# Changing a nanobody at the surface of a helix-turn-helix protein

The site in this study posed a problem of mixed chemistry. Small nonpolar side chains lay among acidic and basic ones, across helices and a short loop. A binder had to cover the greasy parts while giving a partner to any polar group it took out of water.

The target was a transcriptional regulator with an XRE-family HTH domain from Catenuloplanes, possibly just one domain of the full protein, and the binder was a 115-residue nanobody. All structures and outcomes here were computed, and none was checked by experiment.

Target sequence: MEPIVGGSKEAVQVGHVIRTARRARGWSQSRLIDRLRRQAAEEEYRHVLPSDESFKAMVSRWENGHKVPDINYRGLLCRVLAVEPSDLGLGGS

Starting nanobody: EVQLVESGGGLVQTGDSLRLSCAASGSIFRLYGLAWFRQAPGKQRELVARVSFLGSTKYADFAKVRFTISRDTAKQTVYLQMSSLRPEDTAVYYCAVWRGSKYYWGQGTQVTVSS

Folding the sequences together gives this model.
Amino acid sequence: MEPIVGGSKEAVQVGHVIRTARRARGWSQSRLIDRLRRQAAEEEYRHVLPSDESFKAMVSRWENGHKVPDINYRGLLCRVLAVEPSDLGLGGS
Amino acid sequence: EVQLVESGGGLVQTGDSLRLSCAASGSIFRLYGLAWFRQAPGKQRELVARVSFLGSTKYADFAKVRFTISRDTAKQTVYLQMSSLRPEDTAVYYCAVWRGSKYYWGQGTQVTVSS
Repeated sequence: MEPIVGGSKEAVQVGHVIRTARRARGWSQSRLIDRLRRQAAEEEYRHVLPSDESFKAMVSRWENGHKVPDINYRGLLCRVLAVEPSDLGLGGS
Repeated sequence: EVQLVESGGGLVQTGDSLRLSCAASGSIFRLYGLAWFRQAPGKQRELVARVSFLGSTKYADFAKVRFTISRDTAKQTVYLQMSSLRPEDTAVYYCAVWRGSKYYWGQGTQVTVSS
């Protein structure tokens, strides 16, 4: 239920979902970042997105299970990768 | 365009088995999760089972024992195998694809289980 600090089972599972969904589309991490930026622009996303270097580091840490994305990034990821919210720890129950 | 075509519904008796089929276009089948929902008269539509594009499955509690969701990649088809059917399983069964923000639905197939 509660995520464990870094390397938790939740972080590993979420990272696996992100990596596998990205790879199924044939996307590099850079392409995923481009799609996340496009999605954010289409939604008029109100949070500042990081520089490309920082974003790539964040995606790498997510995919390797070192950190879970925050709830806003998980929302964008669901919409870009067309994965279900529960697969990324959204939807609560 | 998203196209989902359900088939396999019908009138059966309590205790019977029935297999529902959902044909999806190849890109949908490869890249998206698919699910079966059902809606009985006067009730809200409820999840029966889903299979992610990764192949993982989840079932509603009522379905865990009696129903099995599966995929046939060669036929681009998702199945719902239903066994030990009961009158309370009577509903319109819908195939659905998750497109990132909402489900897109097929037309539904009626399953009626007589006592």

Residues are numbered sequentially along each chain, with no antibody numbering scheme. In the starting model, the binder's CDR1 loop set L31 against target A24 and Y32 against A82. In CDR2, F53 covered target T20 and A21, L54 covered V17 and T20, and R50 formed a salt bridge with E84 and a hydrogen bond to S86. In CDR3, W98 lay along target A82, V83 and E84, and Y103 hydrogen-bonded to E84.

Each candidate was built from the working design, the best one so far, and compared with it. Changes always refer to binder residues.

## 1. S52N

S52N was predicted to strengthen binding. The CDR2 serine had only grazed target D87, whereas asparagine packed against it and formed a hydrogen bond. The longer side chain probably brought its amide donor within reach of the carboxylate. Binder F53 also gained contact with target V17, and this candidate became the working design.

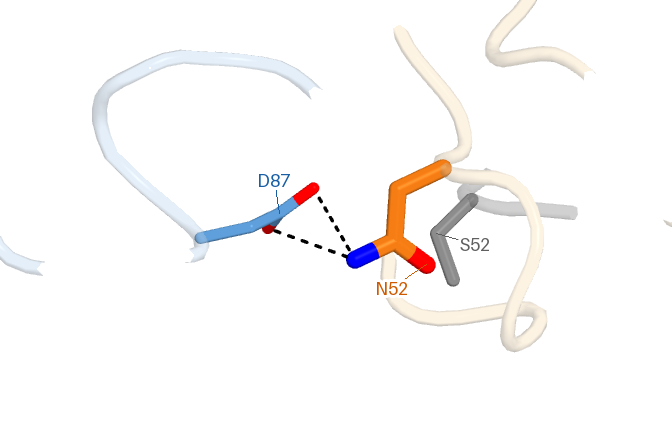
S52N beside target D87, with the old side chain in gray, the new one in orange and target residues in blue. In every panel, a dashed line is a polar contact in that particular model; the text follows the consensus of the predictions, so the two can differ.

## 2. G33D

With G33D, the modelled interaction got much weaker. This CDR1 glycine had made no steady contact, yet the aspartate version could not be placed reliably on the target. The change may have crowded the interface or brought a negative charge too near target E84 and D87.

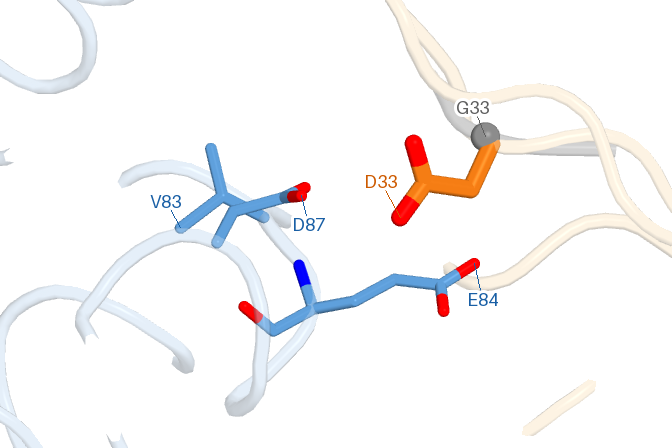
G33D laid onto the earlier design's pose, with target V83, E84 and D87.

## 3. L54S

L54S came out far behind in the prediction. The CDR2 leucine had rested on target T20, and with serine the model found no dependable binding arrangement. In these surroundings, a small hydroxyl apparently could not make up for the lost nonpolar contact.

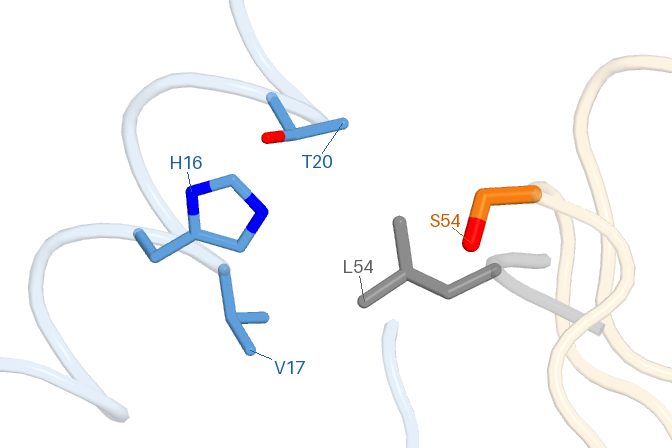
L54S with target H16, V17 and T20.

## 4. S56F

S56F was expected to reduce affinity. Neither serine nor phenylalanine made steady contact from this CDR2 position. An aromatic ring with nothing to cover offers little benefit, though the contacts did not explain the decline.

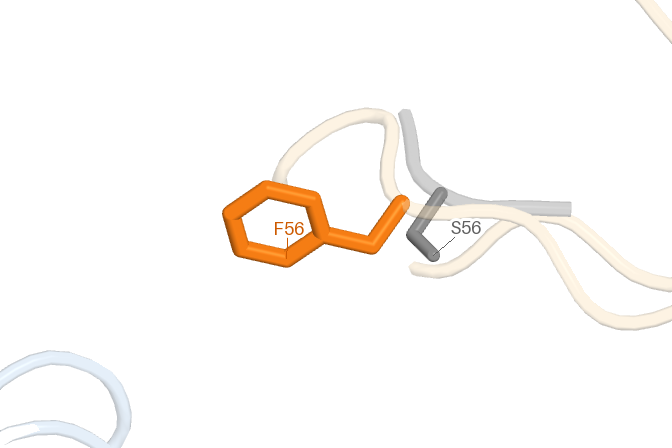
S56F, with no target residue close enough to be drawn.

## 5. L54I

The L54I candidate was inferior by the score. Isoleucine kept leucine's contact with target T20 and added V17, so touching more residues did not ensure a better result. Its branch next to the backbone may have suited the loop less well.

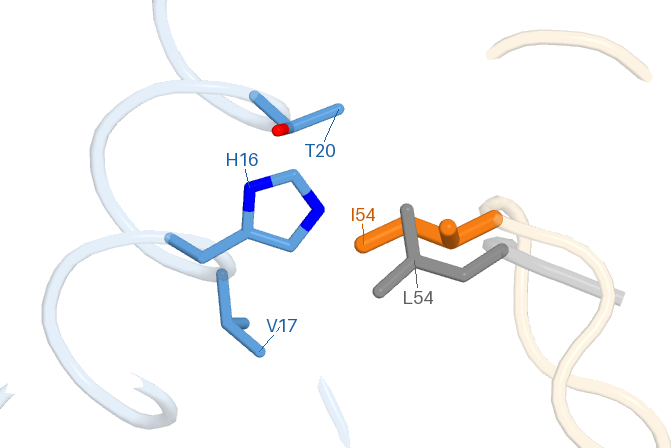
L54I with target H16, V17 and T20.

## 6. R30F

R30F left predicted binding about the same, and the working design kept arginine. Both side chains merely brushed target A24. Swapping a charge for a ring to so little effect suggested that this CDR1 side chain lay at the margin of the interface.

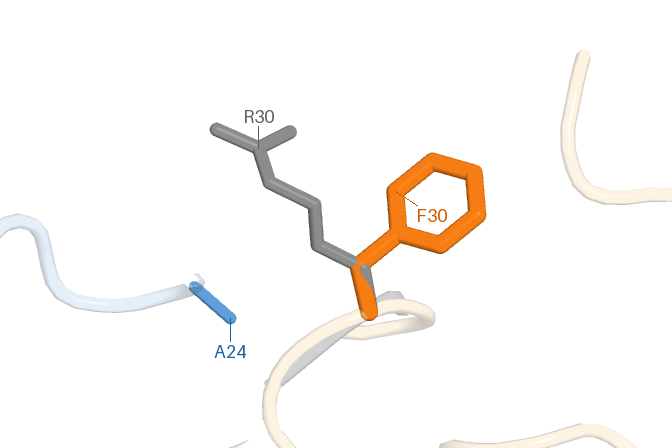
R30F beside target A24.

## 7. R30L + F53V + Y103R

R30L + F53V + Y103R was predicted to weaken binding sharply, and no reliable complex emerged. Binder F53 had covered target V17, T20, A21 and V83, a largely nonpolar patch that valine would struggle to span. The candidate also removed the tyrosine that bonded to target E84 and the arginine near A24. No single change could be blamed.

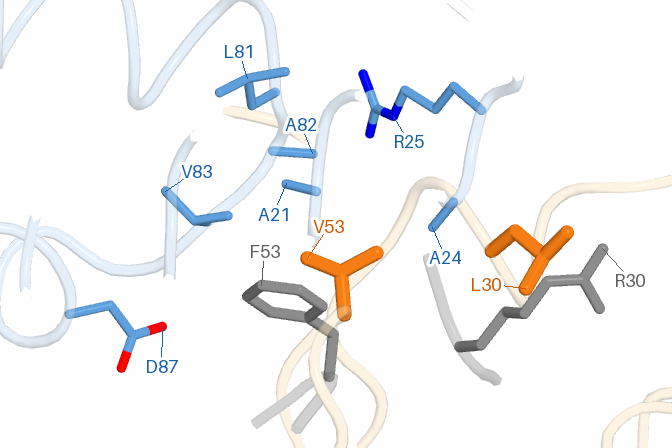
F53V and R30L with target residues including A21, A24, R25 and V83.

## 8. G100S

G100S made the modelled interaction much weaker. The CDR3 glycine had lightly touched target C78, R79 and A82, and the serine version had no convincing placement. Those faint contacts did not explain so large an effect.

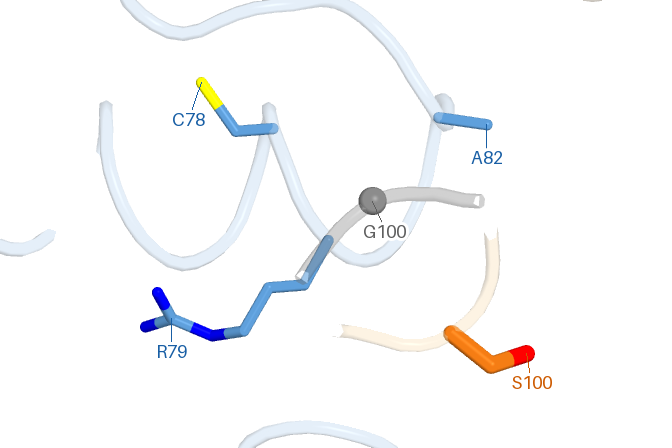
G100S laid onto the earlier design's pose, with target C78, R79 and A82.

## 9. Y103F

Y103F was expected to reduce affinity. Tyrosine had hydrogen-bonded to target E84, while phenylalanine made no steady contact. The two differ only by a hydroxyl, so the loss of that donor beside the carboxylate was the likely cause.

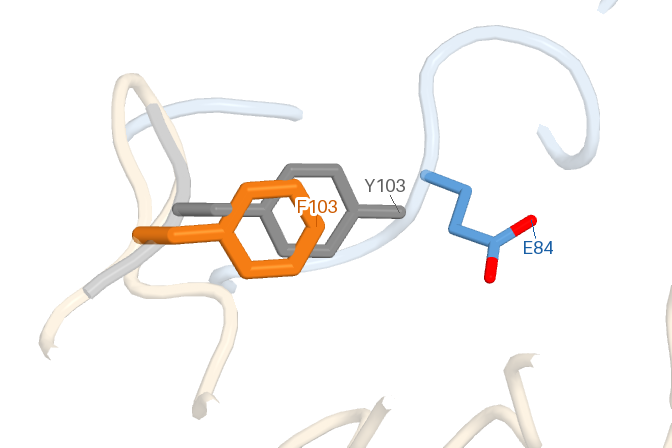
Y103F beside target E84.

## 10. R99I

The prediction put R99I far behind. This CDR3 arginine had only skimmed target R79 and A82, but isoleucine left the binder without a well-defined position on the target. The contacts gave no clear reason, though a branched, greasy side chain might have altered the loop's shape.

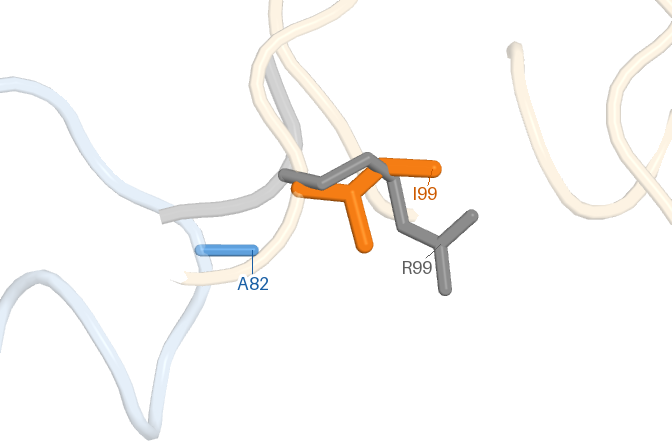
R99I beside target A82.

## 11. L31E

L31E was predicted to weaken binding greatly. Leucine had packed against target A24 and R25, with a backbone hydrogen bond to R25, and the glutamate version gave no trustworthy complex. A nearby arginine might seem to invite an acid, but much of arginine's side chain is hydrocarbon. Together with alanine, it probably offered a surface better suited to leucine.

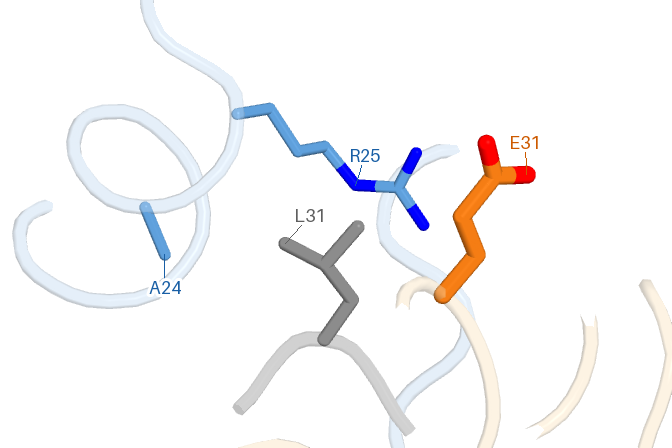
L31E with target A24 and R25.

## 12. L31Q + F53W + G100H

For L31Q + F53W + G100H, the modelled interaction became far weaker, with no reliable arrangement to inspect. The candidate put a polar amide where leucine had met target A24 and R25, enlarged the ring that had covered V17, T20, A21 and V83, and added bulk near C78, R79 and A82. Their separate effects could not be told apart.

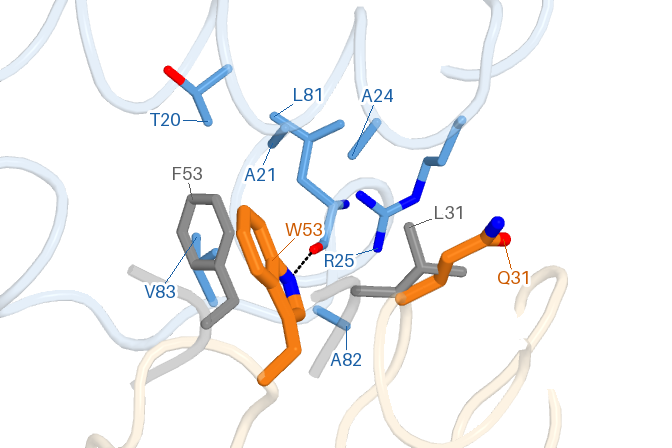
F53W and L31Q with target residues including T20, A21, A24, R25 and V83.

## 13. Y32R

Y32R came out behind in the prediction. The CDR1 tyrosine had packed on target A82, which arginine only grazed. Looser packing may have contributed, as may a new positive charge near target R25.

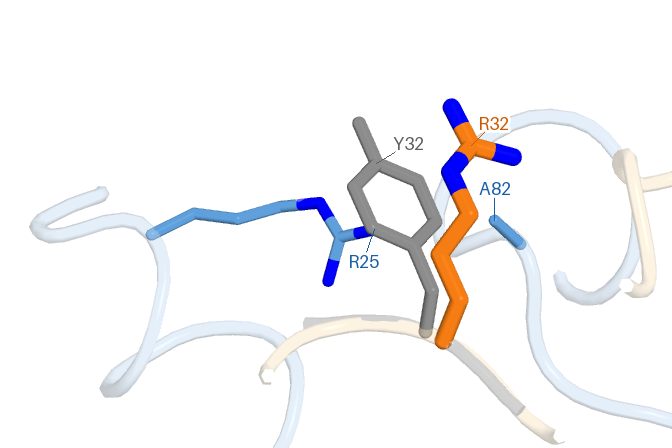
Y32R with target R25 and A82.

## 14. Y32F + F53Y + Y103K

Y32F + F53Y + Y103K was expected to reduce affinity severely, and the model could not settle on a complex. The changes removed a hydroxyl near target A82, added one at the patch around V17 and V83, and replaced the tyrosine bonded to E84. Lysine could in principle pair with that glutamate, but it did not rescue this combination.

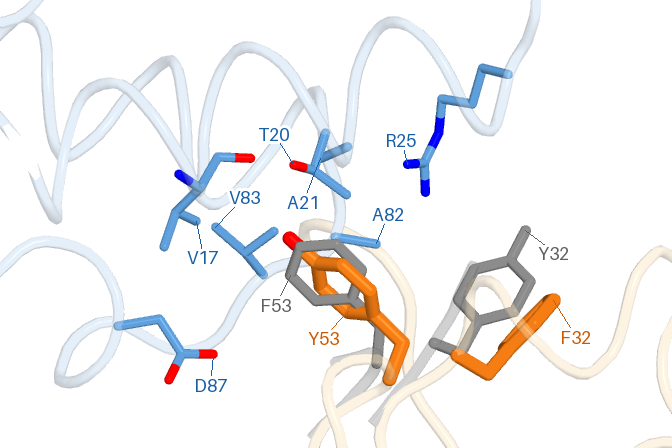
F53Y and Y32F laid onto the earlier design's pose, with target residues including V17, T20, A21, A82 and V83.

## 15. F53L + L54S + S56F

F53L + L54S + S56F was predicted to strengthen binding greatly and became the working design. Leucine at 53 only brushed target T20, A21 and A24, giving up the ring's broad packing. Serine at 54, where leucine had rested on T20, now packed on target H16 and hydrogen-bonded to its backbone, its side chain and T20. Phenylalanine at 56, a position previously out of contact, covered target Q13, H16 and V17. Binder Y103 also gained packing on target E84.

L54S and S56F had each fared worse alone, so their value depended on their neighbors. Smaller residues at 53 and 54 may have let CDR2 settle against the helix and bring F56 within reach. F53L was never tried alone, and the credit belonged to the combination.

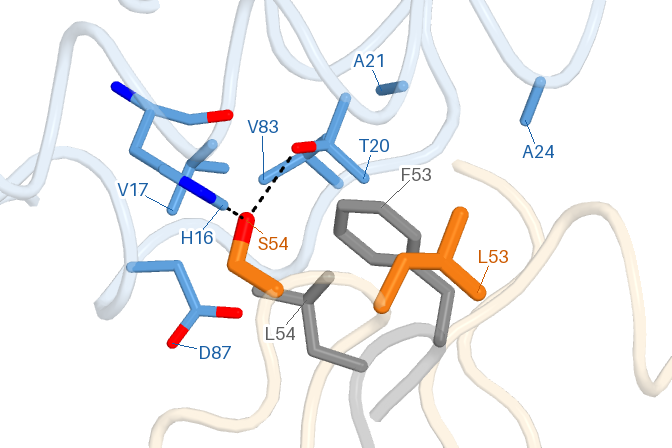
F53L and L54S with target residues including H16, V17, T20, A21 and A24.

## 16. Y32N

With Y32N, predicted affinity was essentially unchanged, and tyrosine stayed. Asparagine traded the packing on target A82 for glancing contacts with R25 and A82. The ring therefore seemed dispensable here, which hinted that arginine's earlier cost came from its charge or length, although CDR2 had changed in between.

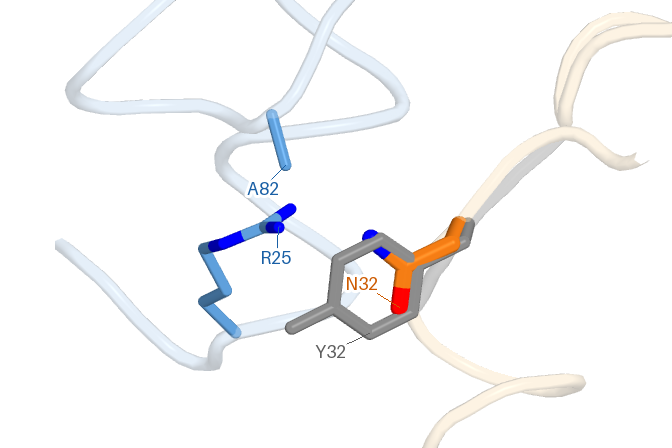
Y32N with target R25 and A82.

## 17. G100D

G100D came out ahead in the prediction and was carried forward. Glycine's light contacts with target C78, R79 and A82 gave way to no steady contact at all, and binder Y103 lost its packing on target E84. The contacts did not explain the gain. Longer-range attraction to target R79, which serine could not have offered, was one possibility, but serine had also been tried with a different CDR2.

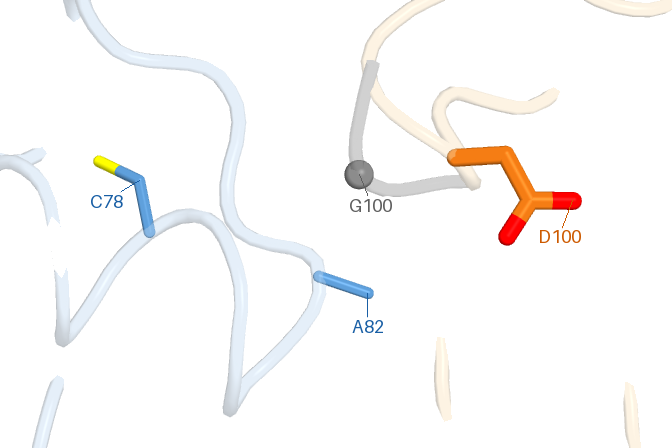
G100D with target C78 and A82.

## 18. Y103M

Y103M was predicted to weaken binding greatly. Tyrosine by now only grazed target E84, and methionine made no steady contact. The effects spread, however: binder R50 lost its salt bridge with target E84, and W98 lost its packing on V83 and P85. The tyrosine may have been helping to hold these residues in place.

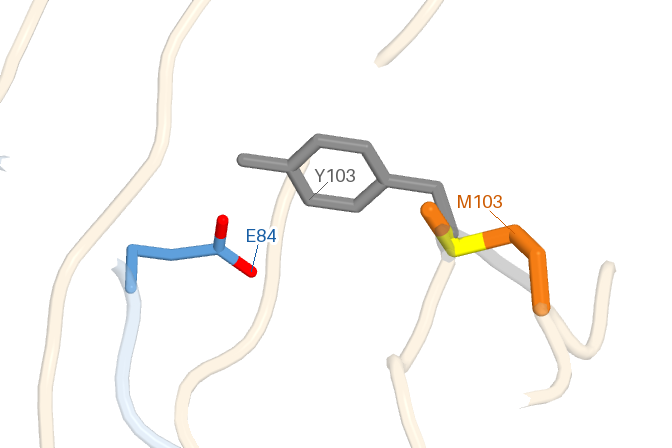
Y103M beside target E84.

## The final design

The best design was candidate 17, carrying S52N + F53L + L54S + S56F + G100D. It came out far ahead of the starting nanobody in the prediction, and its interface was modelled with confidence.

Final sequence: EVQLVESGGGLVQTGDSLRLSCAASGSIFRLYGLAWFRQAPGKQRELVARVNLSGFTKYADFAKVRFTISRDTAKQTVYLQMSSLRPEDTAVYYCAVWRDSKYYWGQGTQVTVSS

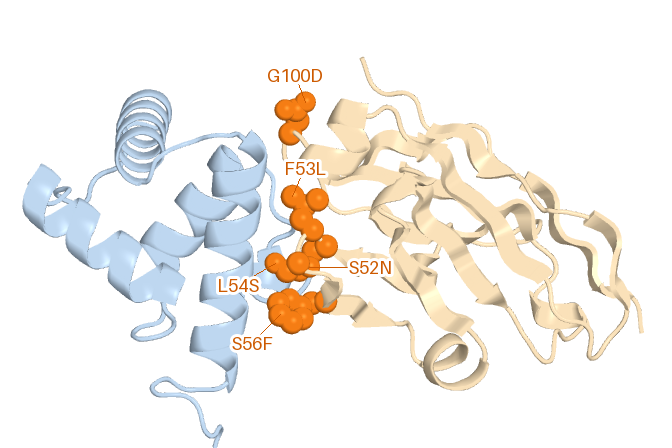
The whole final complex, with the target in pale blue, the binder in pale orange and side chains that differ from the start as orange spheres.

## What this target wants from a binder

Along the target helix from Q13 to R25, the predictions favored nonpolar cover with well-placed hydrogen bonds. Binder F56 covered target Q13 and V17, while the small hydroxyl residue S54 bonded to H16 and T20. That pair was favored as a set with L53. At the helix's far end, binder L31 supplied aliphatic packing on target A24 and R25, and R30 bonded to the backbone of A24.

Around target E84 and D87, the predictions favored donors and positive charge. Binder R50 bridged both acids and bonded to S86, N52 bonded to D87, and K58 reached the backbone of S86. Binder W98 laid a large ring over target V83, E84 and P85 and bonded to the V83 backbone. R50, K58 and W98 were never varied, so their importance was inferred from contacts alone.

The predictions also favored keeping binder G33, R99 and Y103 despite their sparse contacts, and favored aspartate at 100 in the final setting. Positions 30 and 32 allowed some freedom. The modelled results argued against acids at 31 and 33, arginine at 32, isoleucine at 54 or 99, serine at 100, nonpolar replacements for Y103, and introducing S54 or F56 on its own.